# Designing a minibinder against a PepSY-like domain

The target is a putative beta-lactamase-inhibitor-like PepSY-like domain-containing protein from Sphingobacteriaceae.

Target sequence: MKSIKTTAAILIAASTAITVMAQRSIQIPPAVKASFVKAYPAVKVVKWEKEKGDFEAGFKQGRTQMSATFKADGNQLEAETGISATALPASVIAYIKEHYKSAAIKEAAKITKTATGEVNYEAEVKGRDLLFDGAGKFIKIAKD

Starting binder sequence: SDEEELRAIFDELRREYGDDDPSLEPPFQDLIEMFRDGELSFDEVVDQIKSMLAFARREKRRRR

Modelled complex:
């Protein structure tokens, strides 16, 4: 007796598995994934971005929007933490009031360089990302 | 179903922002798994989708 029915079932199952696995994604180096999991072990859902050989993870920790940037070798360069606009330095608020006529601050963040602890602030105003140093002095509009 | 509705919301919001980035799909599937497991409510999944898209839009601005 031939086993034609068994052979056909195997081929169908193999085709289904191949189809399910044909999804595209950003390829994240194992060292970056390992560093991320070590730094943020409770985070289960991450949106990855790749830029100029670096890798940025966007995620939430509790209610807080966060991001973290890594080199391909897994070294973390910086972390970005979403903050209330009221947590920005008073000089940042004053700068925006003067130069943008009290336009609404749509998003704000504190950025920390991992190696040095250096702090920057970022505020989104009128579709632009304004960057300030740790003392709240304006640096530039971030347009990378 | 609720999952079909969540898919429709995700696809609609992506169209509004002109973003067909395939790297959005894996995190969306993770959210659906959490919804199935009861770890996230329907509204919490929608909130996560919105946050993920806001992050993607900000990164597009930075790439300019």
């Amino acid at each position: 007796m031939k086993s034609i029915k068994t052979t056909a079932a195997i081929l169908i199952a193999a085709s289904t598995a191949i189809t399910v696995m044909a999804q595209r994604s950003i390829q994240i180096p194992p060292a970056v994934k390992a560093s991320f999991v070590k730094a943020y072990p409770a985070v289960k859902v991450v949106k990855w971005e790749k830029e100029k050989g670096d890798f940025e993870a966007g995620f939430k920790q509790g209610r807080t929007q966060m991001s973290a940037t890594f080199k391909a070798d897994g070294n973390q360069l910086e972390a970005e933490t979403g903050i209330s606009a009221t947590a920005l330095p008073a000089s940042v608020i004053a700068y925006i009031k003067e130069h943008y006529k009290s336009a609404a601050i749509k998003e704000a963040a504190k950025i920390t360089k991992t190696a040095t602890g250096e702090v920057n602030y970022e505020a989104e105003v009128k579709g632009r990302d304004l960057l300030f140093d740790g003392a709240g002095k304006f640096i530039k509009i971030a347009k990378d | 179903s609720d999952e079909e509705e969540l898919r429709a919301i995700f696809d609609e919001l992506r169209r509004e922002y002109g973003d067909d980035d395939p790297s959005l799909e894996p995190p969306f599937q993770d959210l659906i798994e959490m919804f199935r497991d009861g770890e996230l409510s329907f509204d919490e999944v929608v909130d996560q989708i919105k946050s993920m898209l806001a992050f993607a839009r900000r990164e597009k601005r930075r790439r300019r």

Every structure here is computed, and every outcome comes from comparing predicted interfaces rather than from measurement.

## A56V

Suppose we make A56V in the binder's third helix: is that an upgrade for predicted binding? Yes, an upgrade. A56 only grazes target E49, whereas V56 rests against target K47. Lysine has a long hydrocarbon stem beneath its charge, and the larger valine probably covers it better. This design becomes the parent, on which further substitutions are made.

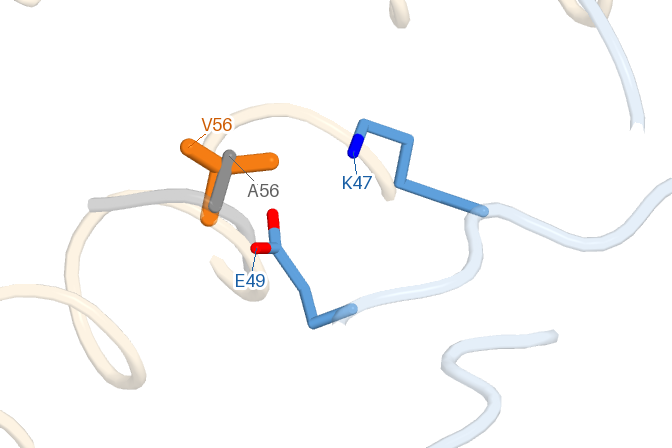
A56V beside target K47 and E49, with the old side chain gray, the new one orange and target residues blue. These views use one predicted model apiece and draw its polar contacts as dashes; the text goes by what most predictions agree on, which may be fewer bonds.

## S23N

Does S23N, in the binder's second helix, hurt or help modelled binding? It helps. S23 hydrogen-bonds to target K47 and touches target I26. N23 keeps the I26 contact and bonds to that residue's backbone instead, which the longer amide may be better placed to reach. Binder P27 and D30 also pick up contacts with target K47 and V45, respectively. S23N is carried forward.

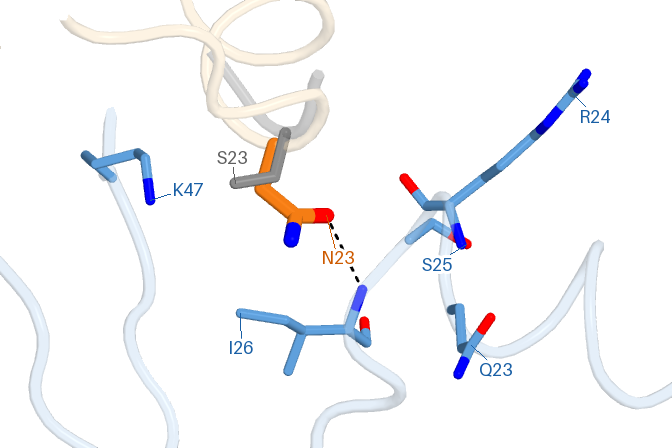
S23N with target R24, S25, I26 and K47.

## R64D

Up, down or flat: where does predicted binding go after R64D? Sharply down. The binder's terminal arginine lies against target K143, which aspartate hardly reaches, and binder P27 loses target K47. An acid beside a lysine sounds attractive, but the shorter side chain and the acidic target surface nearby may outweigh that. The parent stays.

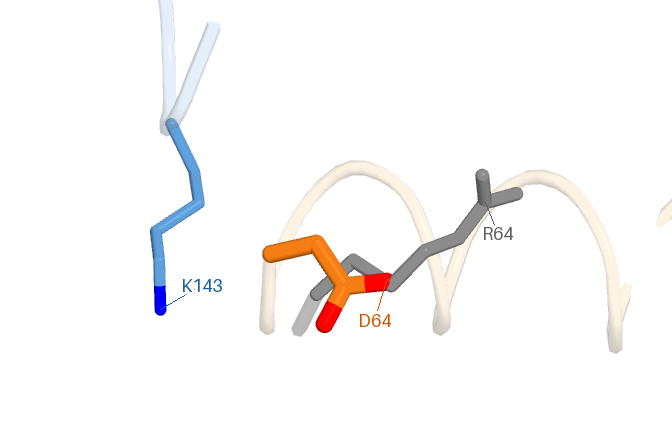
R64D beside target K143.

## M52E+R62I

In which direction, if any, does M52E+R62I move computed binding? Steeply downward, and the binder can no longer be placed reliably. In the parent's third helix, M52 leans on target K47, while R62 forms salt bridges with target E56, E80 and E122. Charging a nonpolar contact and removing those bridges could each be costly, but this design cannot separate them.

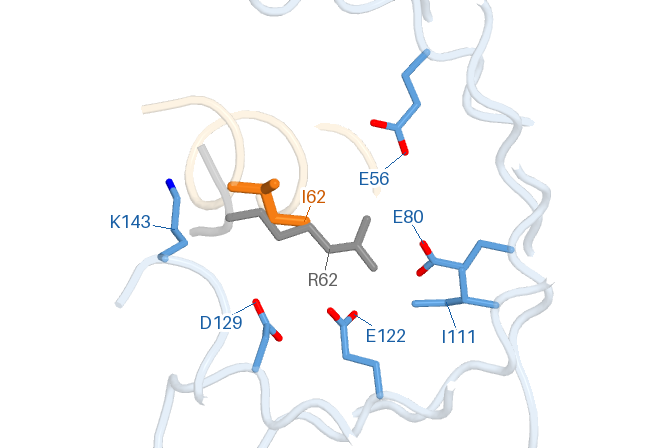
R62I laid onto the parent's pose, near target E56, E80, E122 and K143.

## E5R

Is the E5R design expected to bind the target worse? No, about equally. This position in the binder's first helix makes no lasting target contact with either side chain. Binder R57 gains salt bridges to target E107 and E124, but with no evident benefit, and E5R is not kept.

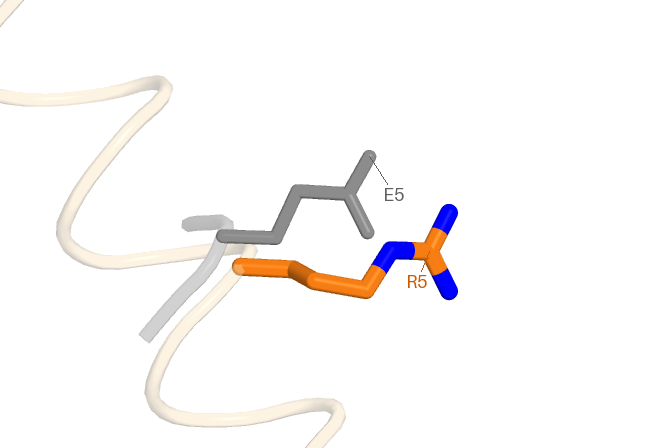
E5R, with no target residue close enough to draw.

## R62K+R63E

If we swap in R62K+R63E, is that a predicted upgrade? No, a large downgrade. At the end of the binder's third helix, K62 keeps only the bridge to target E80, giving up E56 and E122. Binder R63 touches target E51 and pairs with target E56, whereas E63 merely brushes target D144. This acidic patch seems to favor arginine's broad, positively charged tip, though neither substitution is tested alone.

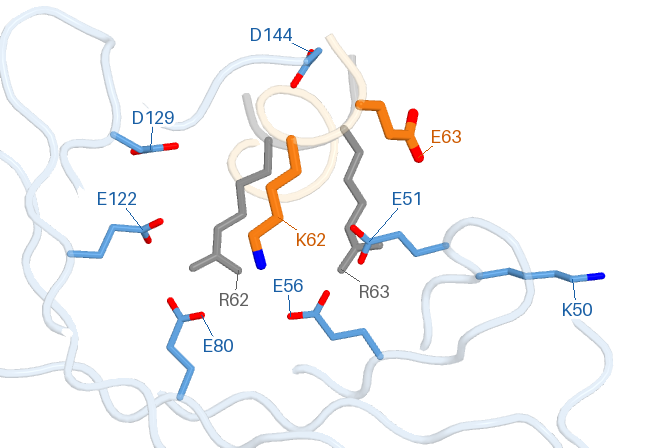
R62K+R63E among target E51, E56, E80, E122 and D144.

## G18D+D30K

Would you expect G18D+D30K to hurt or help binding? In the prediction, it helps. Binder position 18, in a loop, has no stable target contact before or after. In the second helix, D30 touches only target V45, while K30 lies along both K44 and V45. Binder N23 also gains target S25, binder P27 gains target V46, and binder R57 pairs with target E107. Lysine's longer stem may contribute, but the credit belongs to the pair, and both substitutions enter the parent.

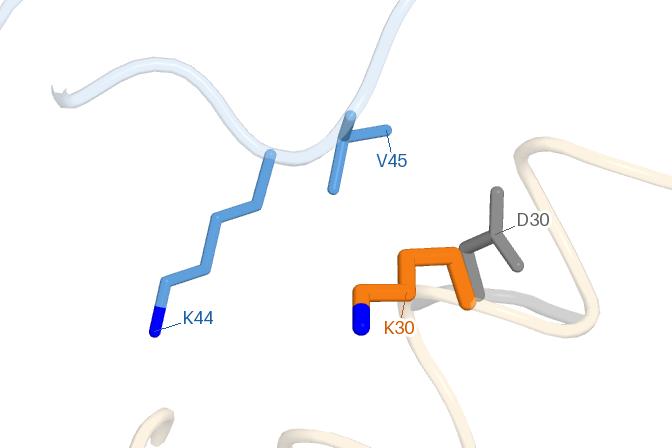
D30K beside target K44 and V45.

## N23D+F55H

Is modelled binding up, down or flat after N23D+F55H? Far down. Binder D23 preserves the asparagine's contacts and adds a hydrogen bond to target S25. The larger rearrangement is in the third helix, where F55 spreads across target strand residues K47, E49, E56, A57, G58 and S67, but H55 meets only target Q65. Losing that broad contact is the likelier cause, although the two changes arrive together.

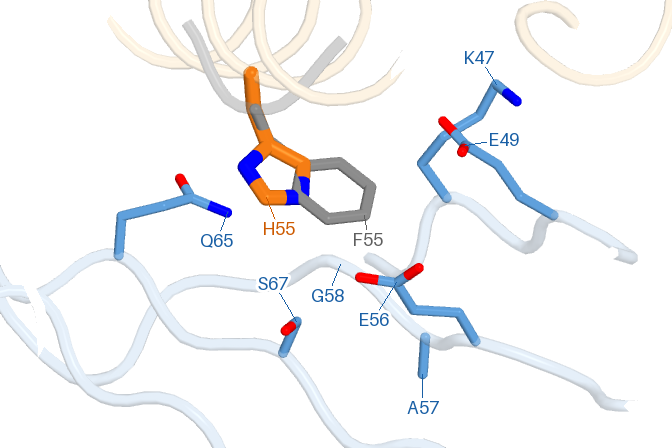
F55H with target K47, E49, E56, A57, G58, Q65 and S67.

## D21I+F55N

Which way, if at all, does predicted binding shift with D21I+F55N? Strongly downward, with no dependable bound arrangement. The parent's loop residue D21 forms a salt bridge with target K47, which isoleucine cannot do, and asparagine lacks the broad ring of binder F55. Either loss may matter.

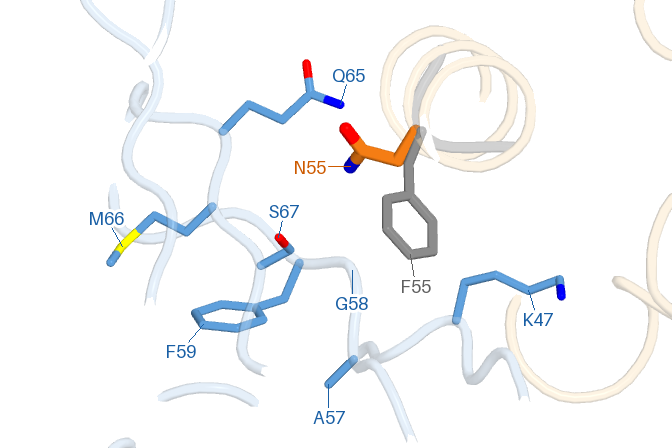
F55N laid onto the parent's pose, near target K47, A57, G58, Q65 and S67.

## K30V

Is K30V going to weaken computed binding? No, it stays about equal. Binder V30 touches target K44 and V45 just as lysine does, suggesting that this position needs some hydrocarbon bulk more than a positive charge. The parent keeps K30.

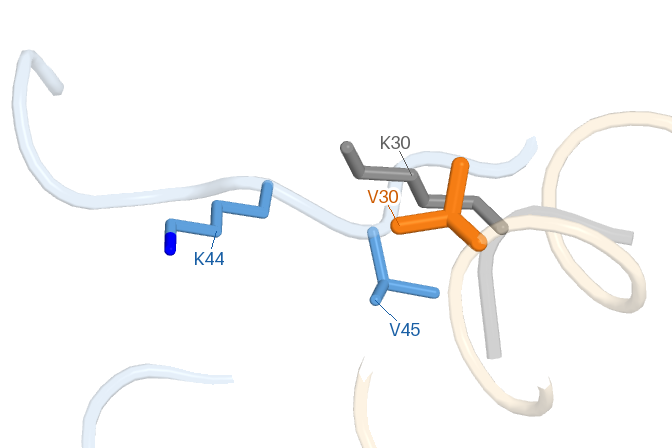
K30V beside target K44 and V45.

## N23Q+F55Y

Suppose the binder takes N23Q+F55Y: does that upgrade predicted binding? No, it is a major downgrade. Binder Q23 bonds to the backbone of target R24 instead of I26. Binder Y55 hydrogen-bonds to target E56 and touches G58, Q65 and S67, but leaves K47, E49 and A57. Both substitutions look conservative, yet an extra methylene or hydroxyl may be enough to disturb a close fit. Their separate shares are unknown.

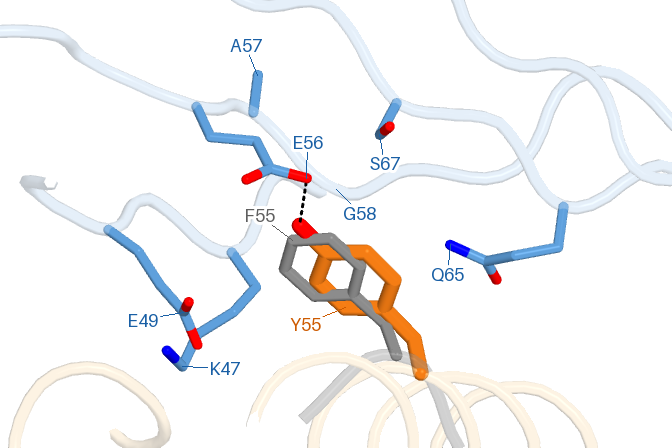
F55Y with target K47, E49, E56, A57, G58, Q65 and S67.

## R58M

Does R58M help or hurt in the prediction? It hurts. R58, in the binder's third helix, forms a salt bridge with target E80, which methionine scarcely contacts. Methionine is long but neutral, so the missing charge is a plausible explanation.

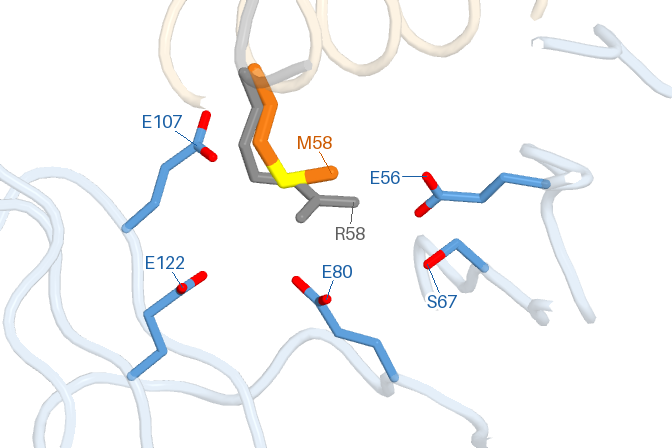
R58M near target E56, E80, E107 and E122.

## F55N

Up, down or flat: what happens to modelled binding with F55N alone? Down, by a lot. Binder N55 touches just target Q65, abandoning the strand surface that phenylalanine covers. Binder N23, Q48 and R57 also lose contacts with target S25, K60 and E107, respectively. This design isolates position 55, and suggests that its ring helps seat the wider interface.

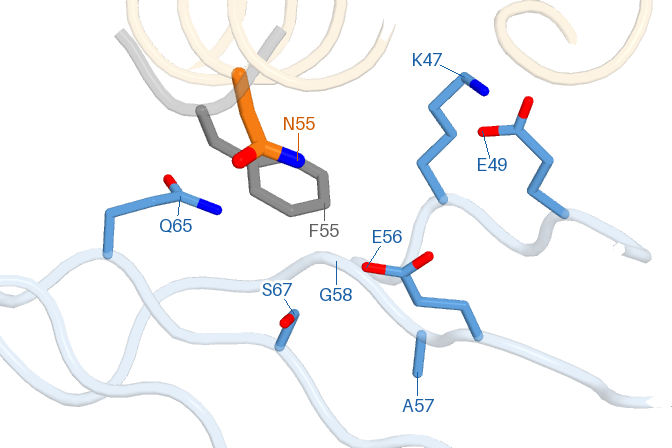
F55N with target K47, E49, E56, A57, G58, Q65 and S67.

## K30G

For K30G, what is the direction of any predicted change in binding? Downward. With no side chain, binder G30 loses target K44 and only skims V45, and binder F55 loses target A57. Since valine is tolerated here, lost packing or glycine's tendency to loosen helices is a likelier reason than lost charge.

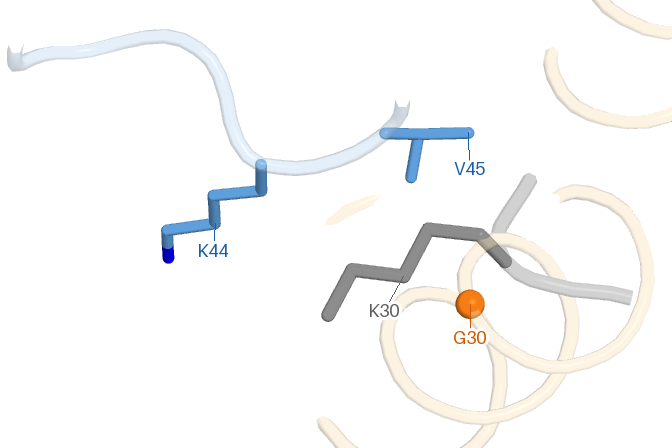
K30G beside target K44 and V45.

## D21A+E59D

Is the D21A+E59D design predicted to bind worse? Yes, worse. Binder A21 gives up the salt bridge to target K47, although neighboring binder D20 takes it over. Binder E59 already sits near the like charge of target E56, and D59 is close to target E49 and E51 as well. Binder P27 also leaves target V46 and K47. Added repulsion and a shifted loop could both contribute.

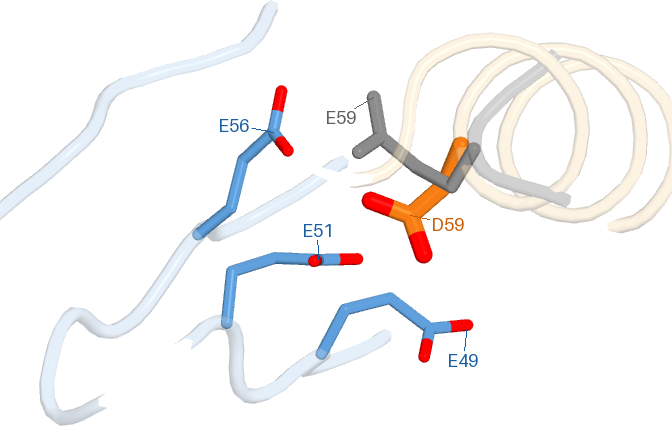
E59D near target E49, E51 and E56.

## N23I

Would swapping in N23I be an upgrade for computed binding? No, a severe downgrade. Binder I23 still touches target I26, but its side chain cannot hydrogen-bond to the backbone, and it loses target S25. Binder D21 and P27 both let go of target K47, and P27 also loses target V46. The asparagine's hydrogen bond appears to help hold this region in place.

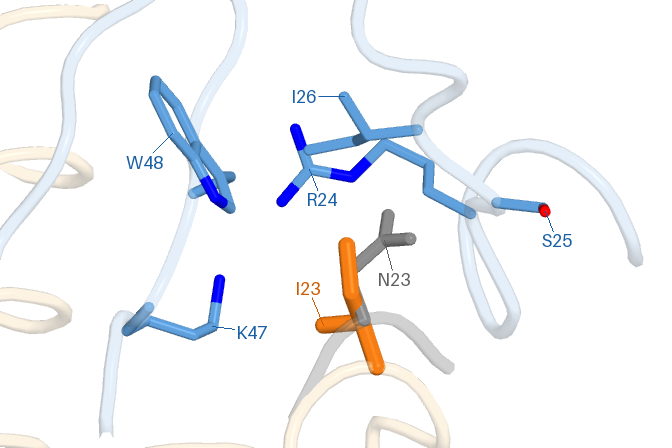
N23I with target S25, I26, K47 and W48.

## Q48L+F55L

Does Q48L+F55L hurt or help predicted binding? It hurts badly, leaving no trustworthy placement on the target. In the parent's third helix, Q48 rests on target K60 and F55 covers the target's strands. Leucine is nonpolar but may be a poor replacement for a flat ring, though Q48L could share the blame.

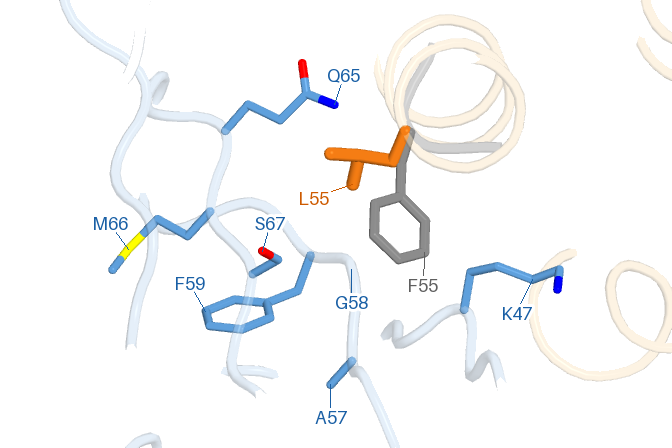
F55L laid onto the parent's pose, near target K47, A57, G58, Q65 and S67.

## The resulting design

The best design carries G18D+S23N+D30K+A56V. It has a confidently modelled interface and is predicted to bind far better than the starting binder.

Final sequence: SDEEELRAIFDELRREYDDDDPNLEPPFQKLIEMFRDGELSFDEVVDQIKSMLAFVRREKRRRR

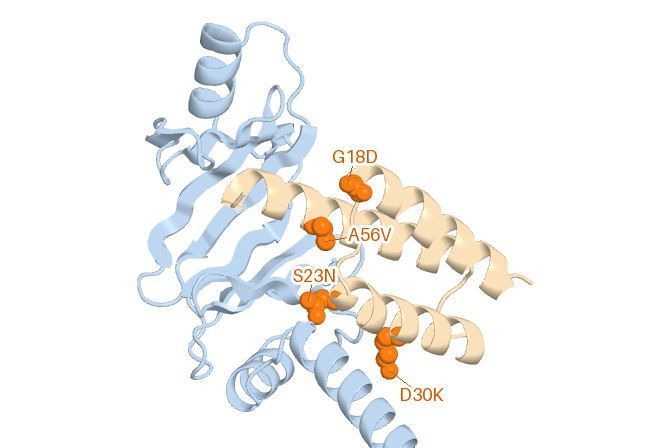
The final complex, with the target pale blue, the binder pale orange and the side chains of G18D+S23N+D30K+A56V as orange spheres.

## What does this target want from a binder?

The predictions favor phenylalanine at binder position 55, lying across the target's strands, with nonpolar M52 and V56 against target K47. They favor asparagine at binder position 23, bonded to the backbone of target I26, and a side chain such as lysine or valine at position 30 that reaches target K44 and V45.

Toward the binder's C terminus, they favor arginines: R58 for target E80, R64 at the tip and, on the evidence of paired substitutions only, R62 and R63 facing the target's glutamates. The case for binder D21 pairing with target K47 likewise rests on paired substitutions.

The predictions argue against replacing binder F55, putting isoleucine at position 23 or glycine at 30, and trading those arginines for neutral or acidic side chains.